User: The target is a VOC domain-containing protein: MKPPSAIMETALYTDDLDAAEAFYRDVFGLEVVRRLPGQFVFFRCGRQMLLIFDPQQSGRANPDNPIPRHGAVGQGHFCFYAKDKSEVDAWKARFETLGIPLEHYHRWPNDSYSVYIRDPAGNSVEVGEGKLWGFE
The starting nanobody, numbered sequentially, is: EVQLVESGGGLVQPGGSLRLSCAASGFTSGVVRMAWFRQAPGKEREFVAESYSEKYMRYGASVVGRFTMSRDDSKNTVYLQMNSLRAEDTAVYYCAALGYGGSDKPELYWGQGTLVTVSS

Here is the predicted structure of the unmutated complex.
């Protein structure tokens, strides 16, 4: 059996799904694929999915829903892929133009770059060069 | 046309309080995010507070614990309650809004600013 070749879903949590929807749709231009008010909003990102849940719903026992429960307290983190430094800098400039505060702009030892912001729930959102991990 | 109008600035003693208001109008499809920024003389504009909804507020490190933002979406108005003011809080305070003012893309709009002076 071969190891898995990709992560298909990233899950984050918020208790304000409307704010999260506006943020990922309007700042990043992500397509909303599915939503259920008060429970979740799901975004497409290339061949991957960004899933935003209200943990009060996703963690709650529900005998009519066989999907295993999950939820987290606190802030999560994930990174959007950028092709090169130029693309990282383009996102940095967009955040500045939109007035979204940059938490950090970082040069890694292998000369790759990352920019960090916070989403409405305080989750850490990075845009980083694939070079960091040896991606082309 | 989009307008943001700040009010409530003034002179206050150290340790004192002020409450700023910002009324927003002219957005066509609504407002995504309201924010407060400030700019002290000779310094770059600094993030103070933001809100994507009435439910969540986030603050800059220099003001967390002392400033409280609130918003009333029914009036398109945001407030900044500033407590325990210090000399380093002296700045022009700007309201900003990310929203749709007539195009299909969100844009950042700025108010004219209101001066807060903290001085004994």
């Amino acid at each position: 059996m071969k190891p898995p070749s990709a992560i298909m879903e990233t899950a984050l949590y918020t208790d304000d799904l409307d704010a999260a929807e506006a943020f990922y749709r309007d700042v990043f231009g992500l397509e909303v694929v599915r939503r259920l008010p008060g429970q979740f909003v799901f975004f497409r990102c290339g061949r991957q999915m960004l899933l935003i849940f209200d943990p009060q719903q996703s963690g709650r026992a529900n005998p009519d829903n066989p999907i295993p429960r999950h939820g987290a307290v606190g802030q999560g983190h994930f990174c959007f892929y950028a092709k090169d430094k130029s693309e990282v800098d383009a996102w940095k400039a967009r955040f500045e133009t939109l007035g979204i505060p940059l938490e950090h702009y970082h040069r890694w030892p292998n000369d790759s770059y990352s920019v960090y912001i916070r989403d409405p729930a305080g989750n850490s959102v990075e845009v980083g060069e694939g070079k960091l991990w040896g991606f082309e | 046309e989009v307008q943001l109008v700040e009010s409530g600035g003034g002179l206050v003693q150290p340790g004192g309080s002020l409450r700023l208001s910002c009324a927003a109008s002219g957005f066509t499809s609504g407002v995504v995010r309201m924010a407060w920024f400030r700019q002290a003389p000779g310094k770059e504009r600094e993030f103070v507070a933001e809100s994507y909804s009435e439910k969540y507020m986030r603050y800059g490190a220099s003001v967390v614990g002392r400033f409280t933002m609130s918003r009333d979406d029914s009036k398109n108005t945001v407030y900044l309650q500033m407590n325990s003011l210090r000399a380093e809080d002296t700045a022009v305070y700007y309201c900003a809004a990310l929203g749709y003012g007539g195009s299909d893309k969100p844009e950042l709009y700025w108010g004219q600013g209101t001066l807060v002076t903290v001085s004994s």

Expert: Nothing here has been measured; all structures and effects on binding are computed predictions.

User: Explain what L108T does to binding. The binder's L108, in CDR3, rests against the target's T97, L98 and G99.

Expert: It is predicted to enhance binding, and becomes the baseline. T108 still touches target L98 and hydrogen-bonds to its backbone, as binder R33 now does too. A small polar side chain probably suits this exposed backbone at a helix end.

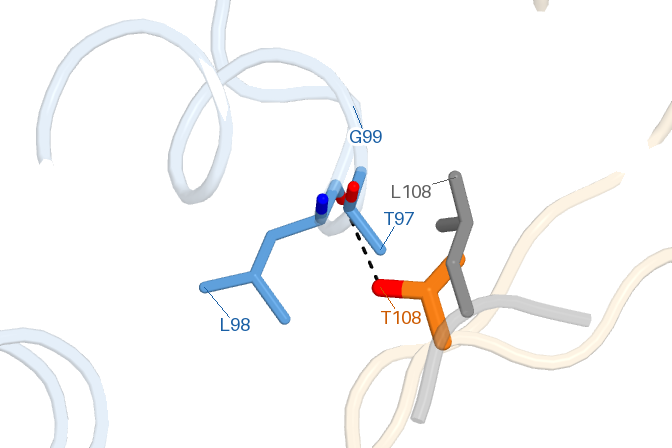
L108T beside target T97, L98 and G99, with the old side chain gray, the new one orange and the target blue. Dashes in these pictures mark polar contacts in a single prediction; the text counts only contacts that most of the models share.

User: Characterise the outcome of T108A, at the threonine bonded to target L98.

Expert: Impaired binding is predicted, so T108 stays. Alanine still touches target L98, but both T108's and R33's bonds to that backbone disappear. This suggests the hydroxyl matters, beyond small size.

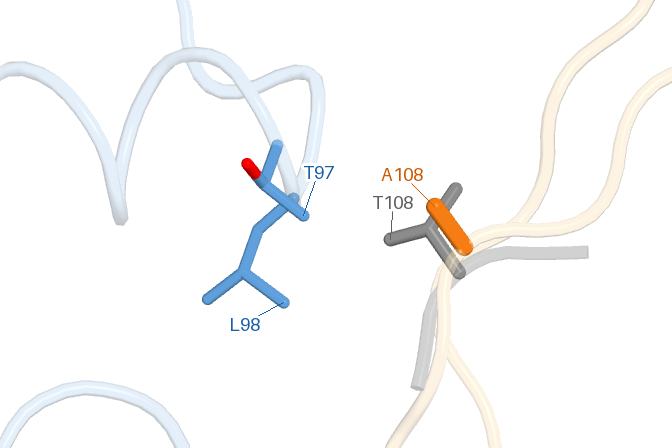
T108A beside target T97 and L98.

User: Is S53Y/Y56V expected to keep, gain or lose binding? In CDR2, S53 hydrogen-bonds to target D16, while Y56 bonds to D15 and touches P120 and A121.

Expert: It is expected to lose a great deal. The binder shifts, putting Y53 against target I100 and P101 and leaving V56 without a lasting contact. Losing both bonds to the aspartates may unseat CDR2, though the substitutions' effects cannot be separated.

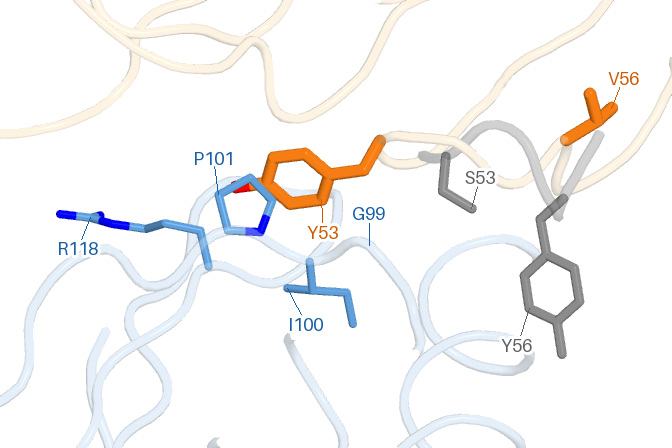
S53Y/Y56V near target G99, I100, P101 and R118, with the old binder overlaid on the new pose.

User: Briefly: R33L and binding? R33, in CDR1, hydrogen-bonds to the backbone of target L98 and G99 and lies against I100.

Expert: It impairs predicted binding severely, and no reliable placement of the binder emerges. Leucine cannot donate side-chain hydrogen bonds to backbone carbonyls, which probably removes an anchor.

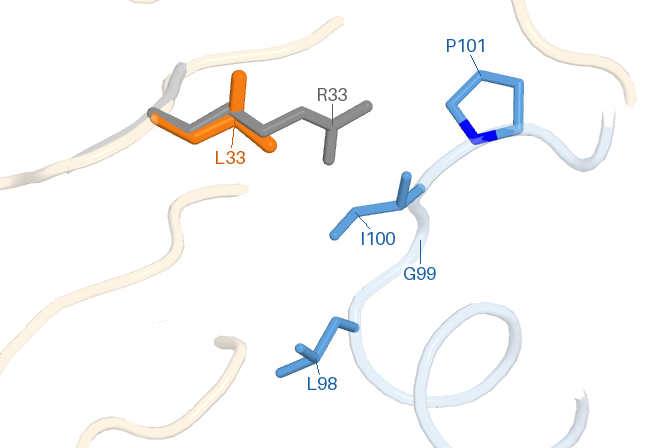
R33L overlaid on the baseline pose, near target L98, G99, I100 and P101.

User: Is Y52W likely to be harmful? Y52, in CDR2, sits against target F23 and P120.

Expert: No, it is predicted to be highly beneficial, and joins the baseline. W52 keeps both contacts and adds target A19, A22, V27 and I100, while binder R58 gains a bond to the D119 backbone. The larger ring seems to fill a hydrophobic pocket that tyrosine only partly occupies.

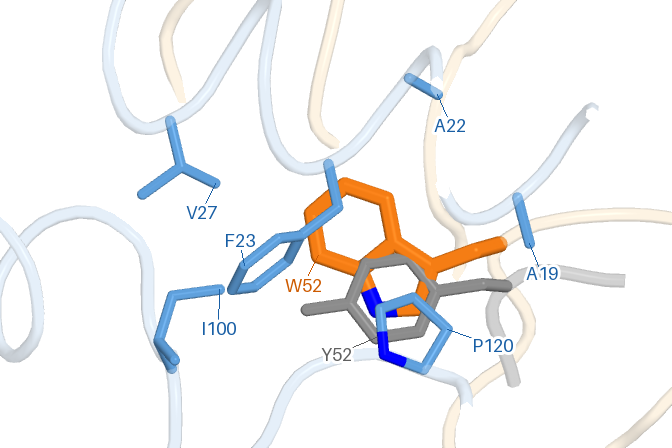
Y52W among target A19, A22, F23, V27, I100 and P120.

User: Can I order V32N/Y56H without worrying about losing binding? V32, in CDR1, touches target A22 and D26; Y56 now bonds to D15 and touches D16.

Expert: Going by the prediction, yes: binding should improve, and both substitutions enter the baseline. N32 keeps only the A22 contact. H56 settles against target A19 and P120, hydrogen-bonding to the P120 backbone, while binder K55 and Y100 lose their bonds to D15 and D26. The smaller ring may fit better beside the pocket, but neither substitution can be credited alone.

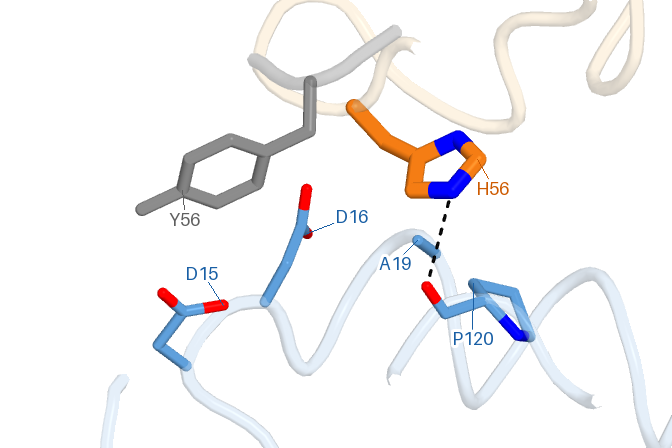
Y56H near target D15, D16, A19 and P120.

User: Explain what R33K does to binding, given R33's two bonds to the backbone of target L98 and G99.

Expert: It is predicted to impair binding. Lysine keeps the G99 bond and the I100 contact but misses L98, and binder H56 trades target P120 for D15. Charge alone seems insufficient; arginine's broad guanidinium group can bridge both carbonyls.

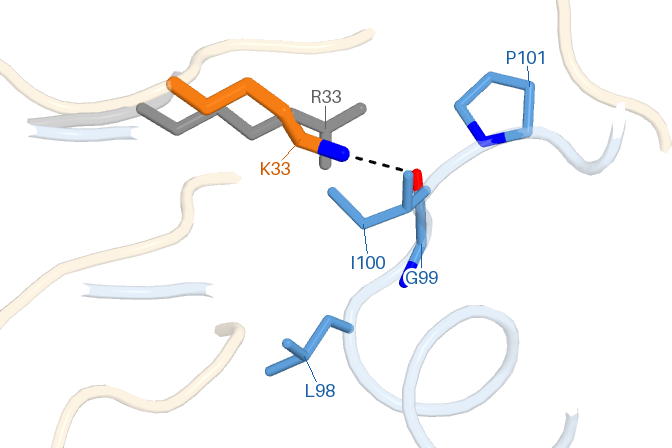
R33K beside target L98, G99, I100 and P101.

User: Characterise the outcome of R33L/T108I. Both original residues hydrogen-bond to the backbone of target L98.

Expert: Greatly impaired binding is predicted. L33 only grazes target L98, I108 touches it without bonding, and W52 loses I100. Hydrophobic contact apparently cannot replace these bonds, although R33L is damaging enough alone that T108I's share is unclear.

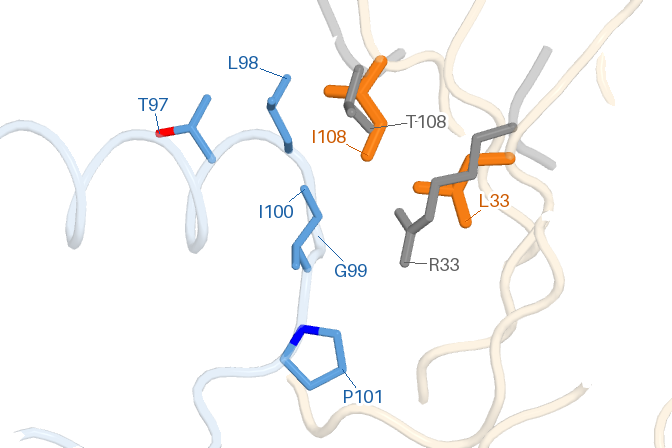
R33L/T108I near target T97, L98, G99, I100 and P101.

User: Should Y100L/P106L keep, gain or lose binding? In CDR3, Y100 brushes target D26 and P106 rests against it.

Expert: The prediction is that it loses binding. L106 still meets D26, L100 has no persistent contact, and binder H56 moves from target P120 to D15 and D16. The local contacts explain little; the loop's shape may change.

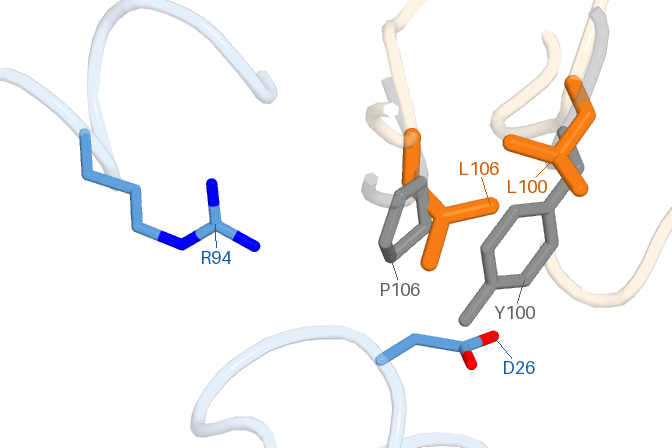
Y100L/P106L near target D26 and R94.

User: Briefly: R58Q and binding? R58, in CDR2, hydrogen-bonds to the backbone of target R118 and D119.

Expert: Essentially no predicted effect, and the baseline keeps R58. Glutamine makes no stable contact, so these bonds appear dispensable, perhaps because water readily replaces them.

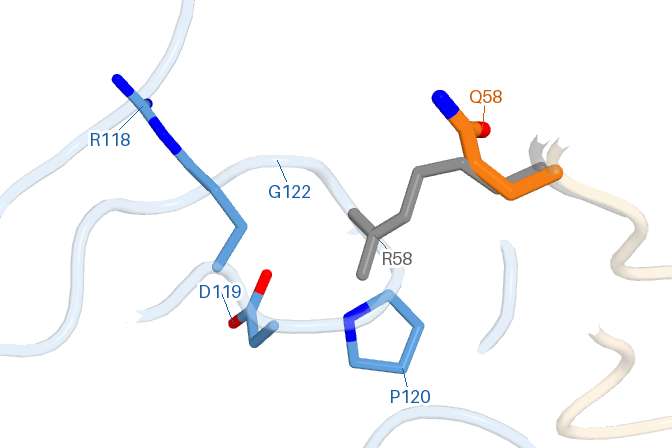
R58Q near target R118, D119, P120 and G122.

User: Is Y100L/P106G likely to be harmful? It replaces the same two residues beside target D26.

Expert: Yes, it is predicted to be very harmful. L100 again has no lasting contact, G106 only skims target D26 and R94, and both R33 and W52 lose I100. Since this mutant fares worse than Y100L/P106L, glycine seems poorer than leucine at 106, perhaps through lost packing and greater flexibility.

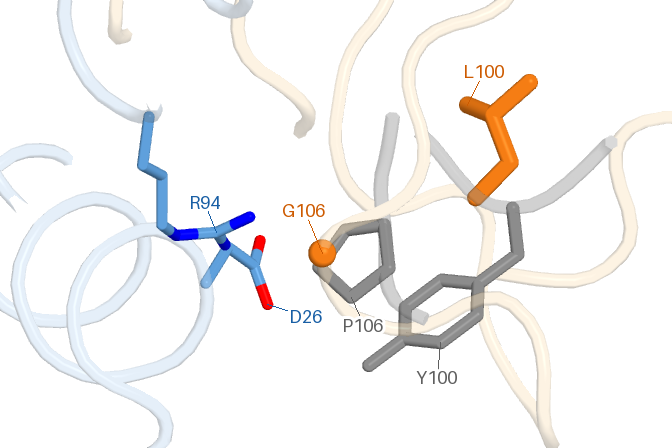
Y100L/P106G near target D26 and R94.

User: Can I order L98P without risking binding? The binder's L98, in CDR3, lies against target D26.

Expert: No, predicted binding drops sharply. Proline touches target D26 and L98, but the binder shifts: CDR1 forms new bonds to R25 and D26, while R33 loses G99 and I100. Proline may distort the base of CDR3, and the new bonds apparently do not compensate.

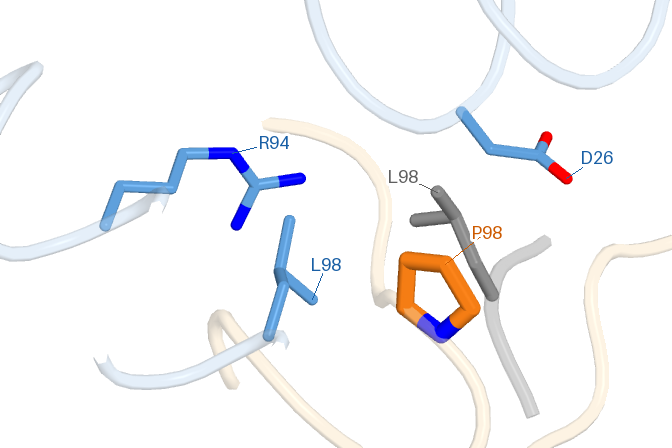
L98P near target D26, R94 and L98, with the old binder overlaid on the new pose.

User: Explain what Y100F does to binding, with Y100 only grazing target D26.

Expert: It leaves predicted binding about unchanged, so Y100 stays. Phenylalanine makes the same marginal contact, suggesting that the hydroxyl contributes little in this baseline.

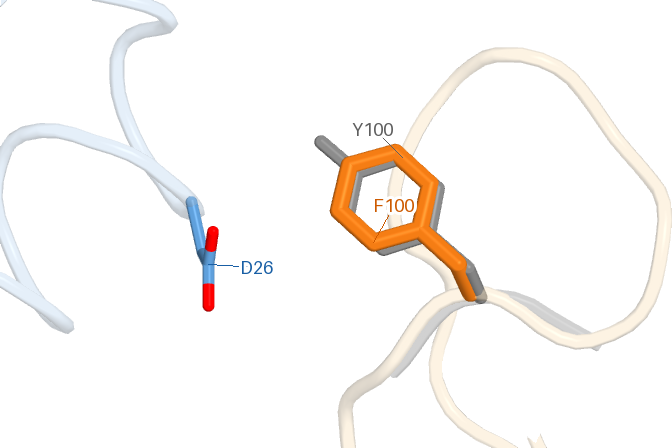
Y100F near target D26.

User: Characterise the outcome of N32D/E107Y. N32 touches target A22, and E107, in CDR3, makes slight contact with target L98.

Expert: Severely impaired binding is predicted, with no dependable pose to inspect. Aspartate might be repelled by target D26, or tyrosine might disturb CDR3; either could be responsible.

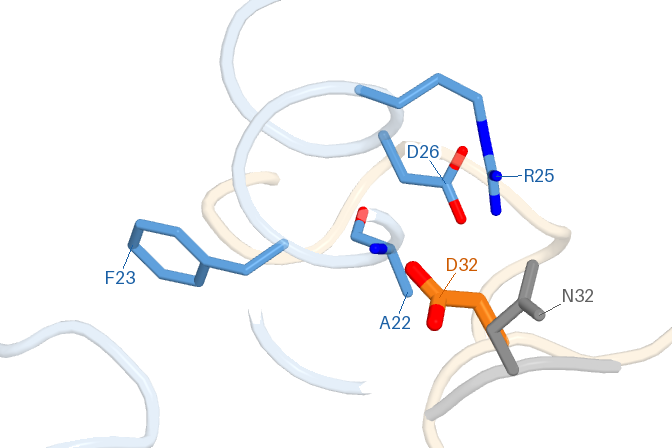
N32D overlaid on the baseline pose, near target A22, F23, R25 and D26.

User: Is R33S expected to keep, gain or lose binding? R33 holds the backbone of target L98 and G99 and touches I100.

Expert: It is expected to lose heavily, and the binder's placement becomes uncertain. Serine can donate a hydrogen bond but is probably too short to reach. With the leucine and lysine results, this suggests the position needs both length and multiple donors.

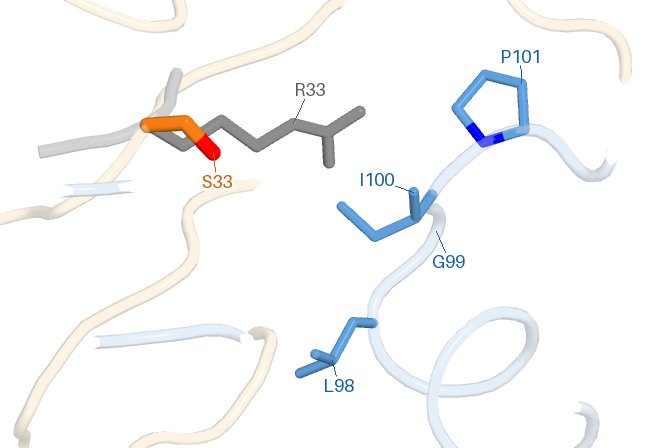
R33S overlaid on the baseline pose, near target L98, G99, I100 and P101.

User: Briefly: N32K/P106D and binding? N32 rests on target A22, and P106 on D26.

Expert: It greatly impairs predicted binding. K32 lands near target R25 and D106 near D26, while binder L98 loses its D26 contact and R58 its backbone bonds. Like-charge repulsion is the likely cause, though the two sites' shares are unknown.

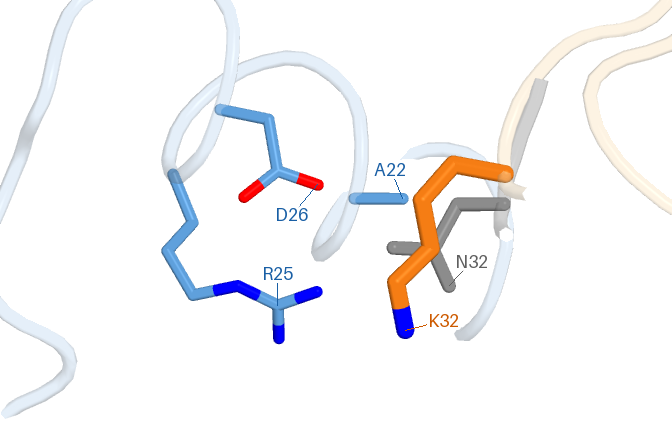
N32K near target A22, R25 and D26.

User: Which design comes out best, and what does this target want from a binder?

Expert: The best carries V32N/Y52W/Y56H/L108T and is predicted to bind far better than the starting nanobody, with a confidently modelled interface: EVQLVESGGGLVQPGGSLRLSCAASGFTSGVNRMAWFRQAPGKEREFVAESWSEKHMRYGASVVGRFTMSRDDSKNTVYLQMNSLRAEDTAVYYCAALGYGGSDKPETYWGQGTLVTVSS

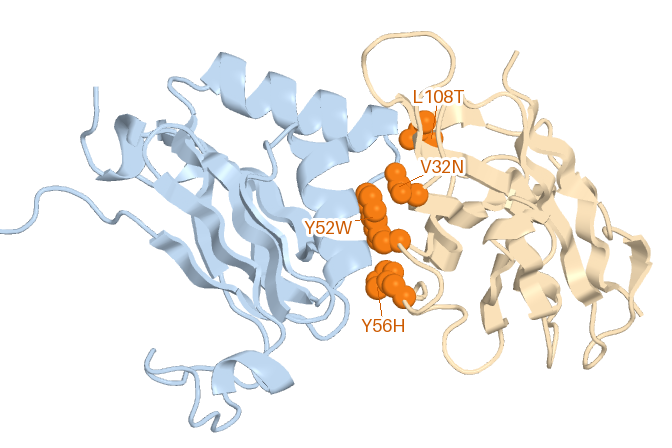
The final complex, with the target pale blue, the binder pale orange and the side chains that differ from the start as orange spheres.

The predictions favor two anchors. One is a large aromatic, W52, in the pocket formed by target A19, A22, F23, V27, I100 and P120. The other is hydrogen bonding to the backbone of target L98 and G99, with arginine at binder position 33 and threonine at 108.

Around these, the favored design has a small polar S53 bonding to target D16, H56 against P120, and a neutral N32 on A22, though none of these is tested alone. Framework F37 and F47 cover target G99 and P101, and binder L98 and P106 rest on D26. Position 58 tolerates glutamine, and position 100 phenylalanine.

The predictions argue against replacing R33, removing the hydroxyl at 108 or putting proline at 98. Less certainly, since they arise in paired substitutions, they also disfavor glycine at 106 and like charges beside target R25 or D26.